The target is catalase from Calditrichota, possibly a single domain of it.

Target sequence: MIIANINSEVINMTLSGADAHAQQSQFNISAPALREKPQQSRQQLSADEEKQLEQLKRRDAEVRQHEHAHKAAAGQFASGGPSYDYETGPDGKQYAVGGEVQIDTSEVPNDPQATMKKAQQIKRAALAPKDPSSQDRKIAAEASKMEAKARQELGELKREEKQLYNQNGQKAGHLPQAAVFDLFV

Starting minibinder sequence: MKGLTKDEVIDLLMAINEDLLELGNYELAMYFAKLMAFVVDNDDYEEEVEEGLEKYKKYKEYVKEKEQ

The predicted pose of the binder on its target:
């Protein structure tokens, strides 16, 4: 919200004026020499700046490949595309220097088998890049916890199902030949 | 752990967790998953990791004797 006093207005007009003047200067400079500027956004880069730029471009490619590996392996459990942290290079362009993929790590309610499969896929996704980050390892650790819990729950459900089946077989009351067989074995 | 970075410790614990899941010891696998999360969040974890490794070693000896 505006700090509605004269100092606020003066500051805004000063910043707006400087920005407008800089924008007019950019437009004027851009129009006459645009076509034949080097393919750099600034007129020239020093040798140190060219080295910095090369490193930024390399890191940008590595970060994007890293996060796309996460995205591809996460499949339906990725909550959108990669998000990137940027650094502005000496050419005025932005380069990815960090990134992440949002991954849905919630359990599948009342479905430990689906939760187990989801956890296995999340773990693979977190470790999909060749050199996982510390954050990637944290996600893998959480997925491992989810998998172990889901496997325990699945085993409990299978024991309960087996108990109910035996109970129903014995309590069927029709006393078929199978019921007599169970009594003797 | 001597000579291991934090990331290397986490990788070791992950491998142990995978082994325990394959062996079906889900309770111990849960223990190691929690241990990994502890290591991620803390810089002072050597005692906890050593305790876990001893538990894993004892379990692996038990499994080896039972199958032999």

Every structure and outcome here reflects how a computer model sees the interface, and none comes from a laboratory measurement.

Problem: How does the starting binder fare with M30->Q + V40->I + E46->D?

Solution: This candidate ranks lower, and no reliable pose emerges. In the parent, meaning the best design so far, M30 lies against target K145, A148 and K149, V40 meets target K138, and E46 makes no lasting contact. Without a pose, the contacts cannot single out a cause.

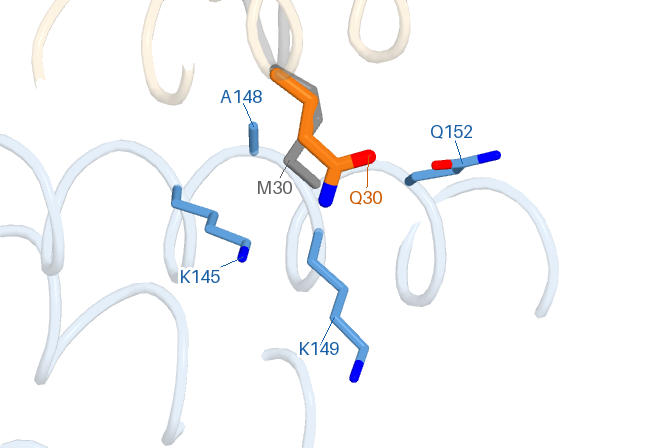
Binder M30->Q beside target K145, A148, K149 and Q152, with the old side chain gray, the new one orange and target residues blue. Each close-up shows one of several predicted models, with close polar atoms joined by dashes; the text counts only contacts that most of the models share.

Problem: What comes of D7->E + E27->A + A37->N?

Solution: The candidate ranks level with the parent, which stays. On helix 1, E7 still touches target R137 but lacks D7's salt bridge to it and hydrogen bond to S134. On helix 2, N37 gains a hydrogen bond to target E142, while position 27 only grazes Q152 either way. Gain and loss may cancel.

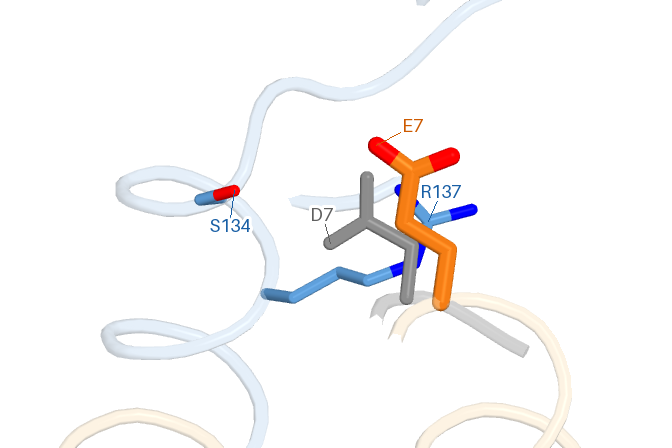
Binder D7->E with target S134 and R137.

Problem: What does D7->N + E18->R + V40->E do?

Solution: It ranks far lower, with no trustworthy pose. The parent's D7 and E18 form salt bridges with target R137 and K123. Neutralizing one acid and reversing the other's charge plausibly suits those basic partners poorly, though the acid replacing V40 beside target K138 may also contribute.

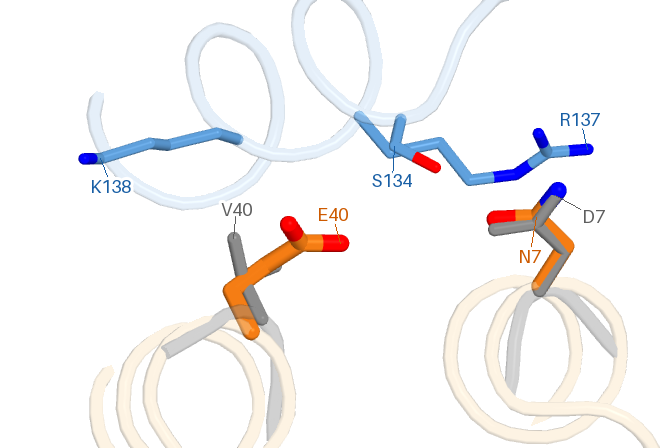
Binder V40->E and D7->N, overlaid on the parent's pose, near target S134, R137 and K138.

Problem: Where does M14->F + M30->S place?

Solution: It ranks lower and cannot be positioned with confidence. Flexible M14 rests on target L127 and A140, where a rigid ring may fit badly. Serine is probably too short to cover the patch M30 occupies around target A148. Either mutation could be responsible.

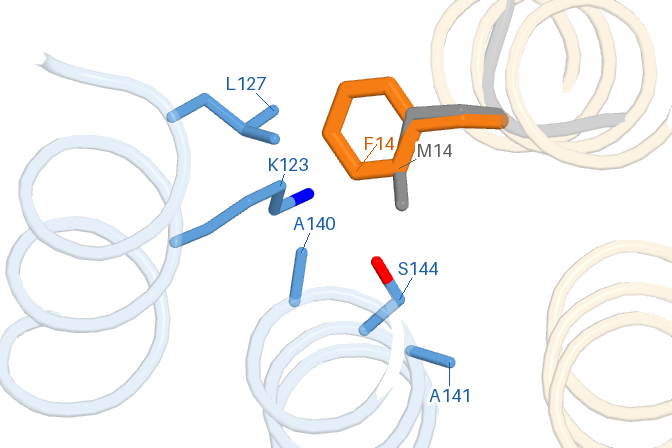
Binder M14->F, overlaid on the parent's pose, near target L127, A140 and A141.

Problem: How about L21->Q + K34->G + V40->I?

Solution: This candidate ranks far higher and becomes the parent. L21, on helix 1, merely lay against target E147 and A148. Q21 keeps those contacts, reaches R151, and hydrogen-bonds to E147, R151 and the backbone of S144. An amide, able to donate and accept hydrogen bonds, seems suited to this polar spot. The larger I40 touches target R137 as well as K138, while G34 gives up a faint contact with K145.

Elsewhere, hydrogen bonds from binder D7 to S134 and N17 to S144 disappear, as does E18's packing against K123. No mutation can be credited alone.

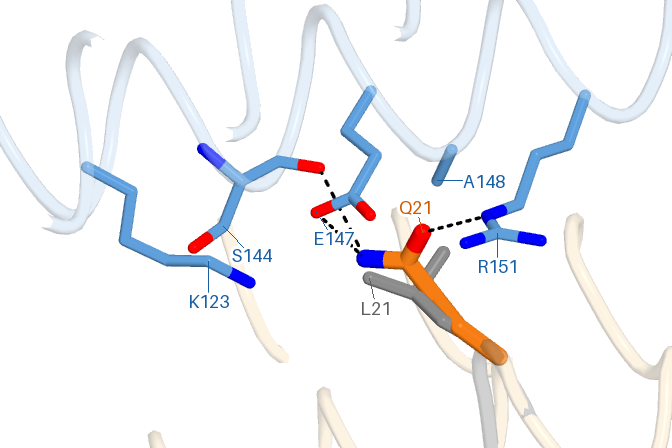
Binder L21->Q with target S144, E147, A148 and R151, the old binder overlaid on the new pose.

Problem: What follows from N17->T + M30->Q + M36->A?

Solution: The candidate ranks higher, and all three mutations carry forward. M30 touched target A148 and K149 in this parent; Q30 adds K145 and a hydrogen bond to Q152. T17, like N17, hardly engages the target. A36 largely withdraws from target A141, which binder M14 now contacts. Binder Q21 stops packing against R151, and E18 comes near the like-charged E147.

Glutamine's long chain and polar tip may suit position 30, but it also appeared in the first, lower-ranked candidate, so its surroundings evidently matter.

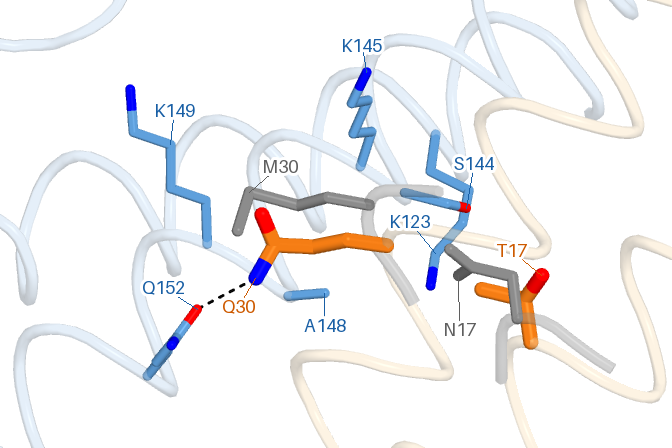
Binder M30->Q and N17->T near target S144, K145, A148, K149 and Q152.

Problem: How does E18->M + E27->R compare?

Solution: Lower is where it ranks. M18 removes a possible repulsion with target E147, but also the salt bridge to K123. R27 only brushes target Q152, to which E27 was hydrogen-bonded. Binder Q21 also loses its hydrogen bond to E147. These losses appear to outweigh a new backbone hydrogen bond between binder D7 and target R137.

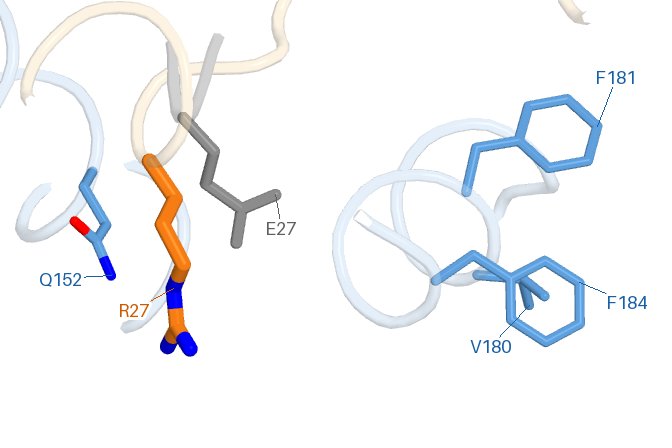
Binder E27->R near target Q152, V180, F181 and F184.

Problem: What happens with D11->Y + A33->L + I40->L?

Solution: The candidate ranks far lower, without a dependable pose. Tyrosine cannot reproduce D11's salt bridge to target R137. A33 sits against target S144 and K145, where leucine may be too bulky, and L40 reshapes the side chain that meets R137 and K138. Their separate effects are unknown.

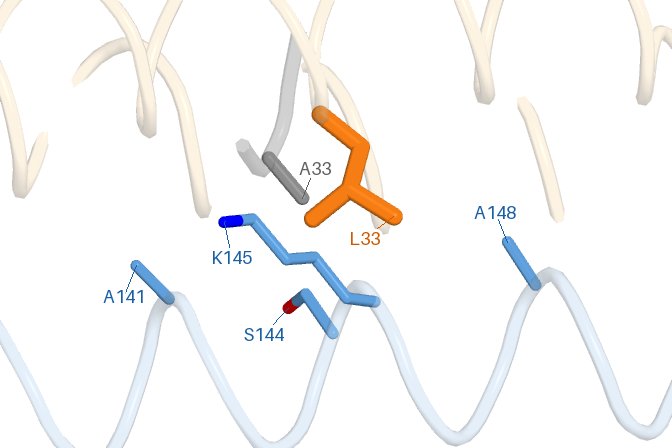
Binder A33->L among target A141, S144, K145 and A148.

Problem: What is the effect of D7->E + D41->Y?

Solution: It ranks far lower, and its placement is uncertain. The parent's D7 pairs with target R137, and D41, on helix 2, with K138. E7 was tolerated in an earlier combination, so suspicion falls more on losing the negative charge at 41.

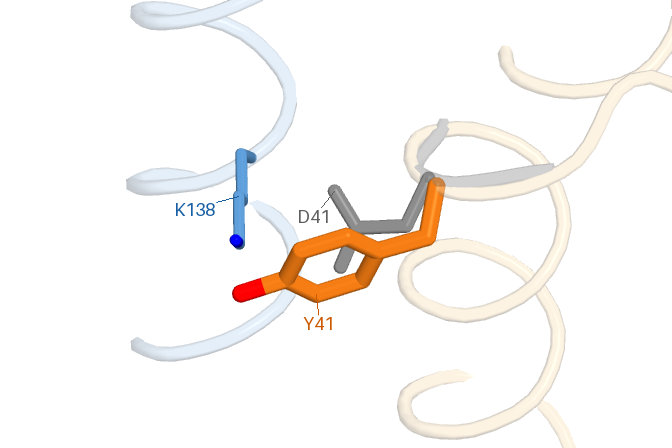
Binder D41->Y, overlaid on the parent's pose, beside target K138.

Problem: How does Q30->K + D41->Q turn out?

Solution: This one ranks far lower, and the binder shifts. Neutral Q41 scarcely reaches target K138, so the salt bridge is gone. K30 keeps contact with target A148 and K149 and the hydrogen bond to Q152, but leaves K145. Binder E27 loses its own hydrogen bond to Q152. Making the binder more positive opposite several lysines is a plausible cause.

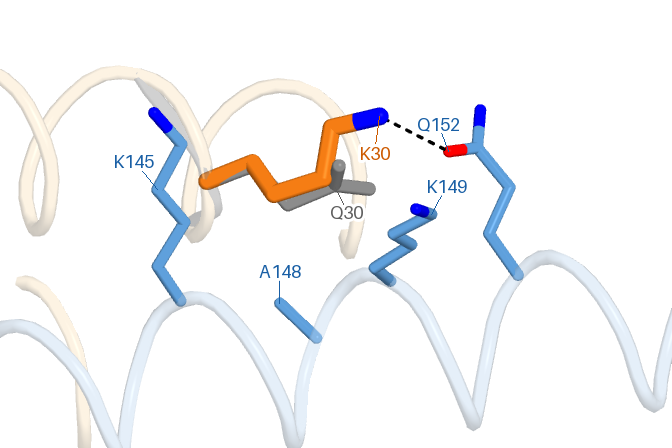
Binder Q30->K with target K145, A148, K149 and Q152, the old binder overlaid on the new pose.

Problem: Where does E27->M + A33->R + I40->K land?

Solution: It ranks about the same, and the parent is retained. The binder adopts a different pose, with M27 against target L154, L157 and K158 instead of Q152. R33 and K40 make no stable contacts, abandoning those of A33 and I40. The tie therefore does not show that the original arrangement accepts these long, basic side chains.

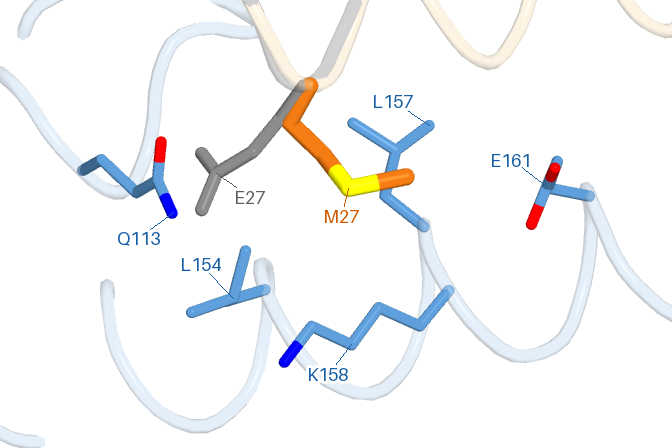
Binder E27->M near target L154, L157 and K158, the old binder overlaid on the new pose.

Problem: What results from Y26->K + D41->E?

Solution: The candidate ranks far lower, with no convincing pose. Y26, on helix 2, lies against target R151 and Q152; lysine removes the ring and brings positive charge toward the arginine. E41 keeps D41's charge, but its extra length might disturb the pairing with target K138. Either could explain the drop.

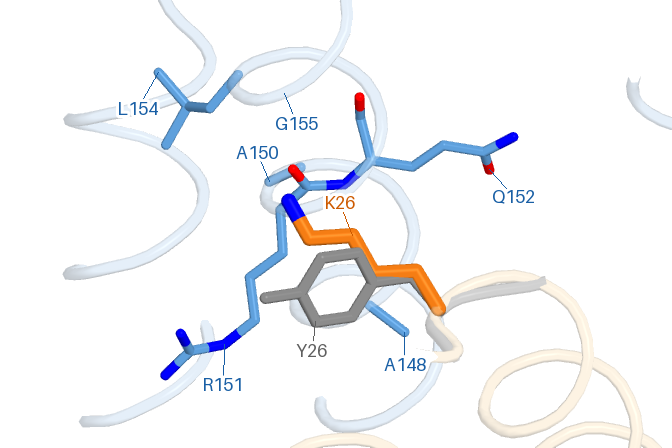
Binder Y26->K, overlaid on the parent's pose, near target A148, R151 and Q152.

Problem: What does I10->V + A37->I bring?

Solution: It ranks higher and takes over as the parent. A37 only skimmed target A141, whereas I37 sits against both A141 and E142. V10 preserves I10's contact with target R137. Filling spare room at 37 is the likelier reason, although the mutations are not tested separately.

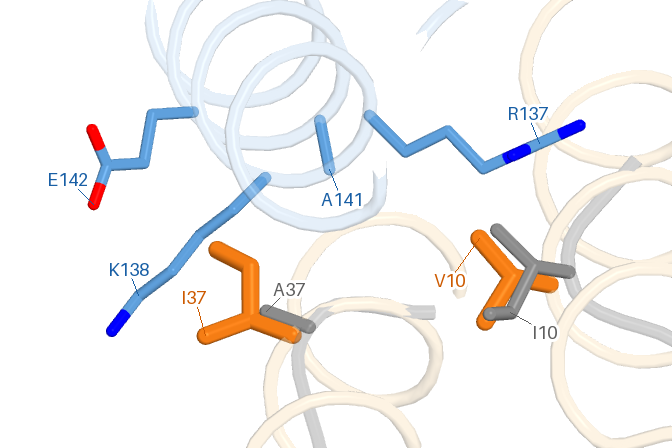
Binder A37->I and I10->V with target R137, K138, A141 and E142.

Problem: How does Y26->E + A33->L + I40->L perform?

Solution: Far lower is its rank, and no pose is reliable. Glutamate could in principle pair with target R151, but it sacrifices Y26's broad contact with R151 and Q152. L33 and L40 recur from another far lower candidate, so crowding at target S144 and K145, or a poorer fit at R137 and K138, may also be involved.

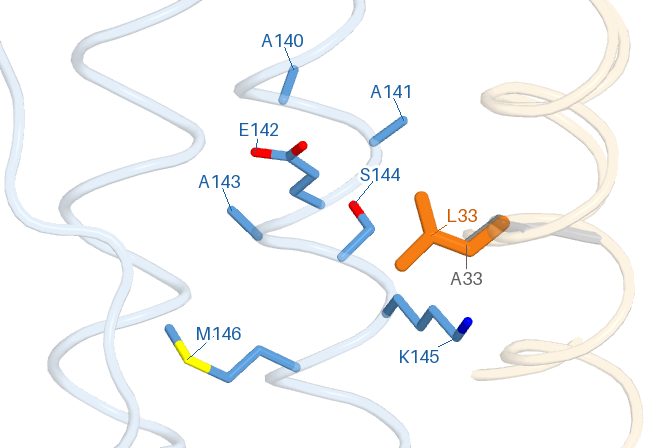
Binder A33->L, overlaid on the parent's pose, near target A141, S144 and K145.

Problem: What becomes of Q21->N + Y26->F + I37->E?

Solution: The candidate ranks lower. The shorter N21 touches only target A148, losing Q21's hydrogen bonds to E147 and R151. F26 keeps the tyrosine's contacts, suggesting the ring provides them. E37 trades I37's packing for a salt bridge to target K145 and a like-charge approach to E142. Binder M14 gains contact with A140, while E18 loses a hydrogen bond to S144. Positions 21 and 37 look the likelier causes.

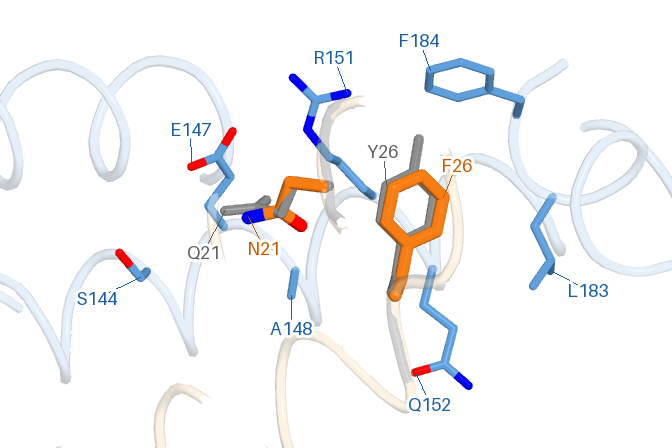
Binder Q21->N and Y26->F near target E147, A148, R151 and Q152, the old binder overlaid on the new pose.

The best design overall carries I10->V + N17->T + L21->Q + M30->Q + K34->G + M36->A + A37->I + V40->I. It ranks far higher than the start, and its interface is predicted with confidence.

Final sequence: MKGLTKDEVVDLLMAITEDLQELGNYELAQYFAGLAIFVIDNDDYEEEVEEGLEKYKKYKEYVKEKEQ

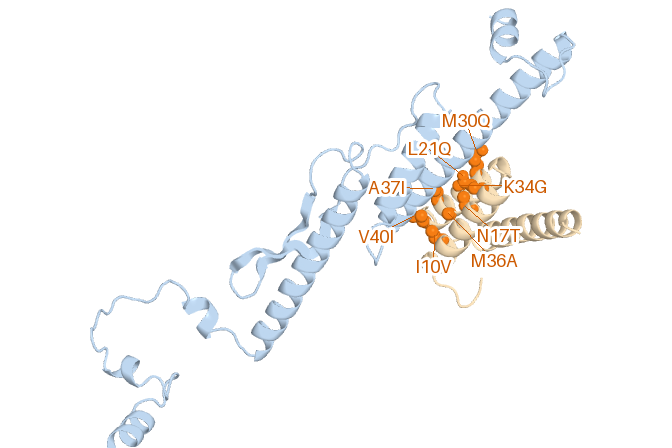
The final complex, with the target pale blue, the binder pale orange and side chains that differ from the start as orange spheres.

Against this helical, largely basic target surface, the predictions favor acids at binder positions 7 and 11 facing R137, at 18 facing K123, and at 41 facing K138. Every candidate that replaces D41 ranks far lower, though each carries another mutation too.

They favor glutamine at 21, long enough to reach target E147 and R151, and, in this setting, at 30, reaching Q152. The preferred packing comes from an aromatic ring at 26 against R151 and Q152, a small alanine at 33 against S144 and K145, and nonpolar side chains at 10, 14, 37 and 40 along the stretch from target R137 to E142.

The predictions argue against removing the acids, shortening 21, losing the ring at 26, pairing leucines at 33 and 40, and placing an acid at 37 beside target E142. Because the mutations all come in combinations, each preference remains an inference.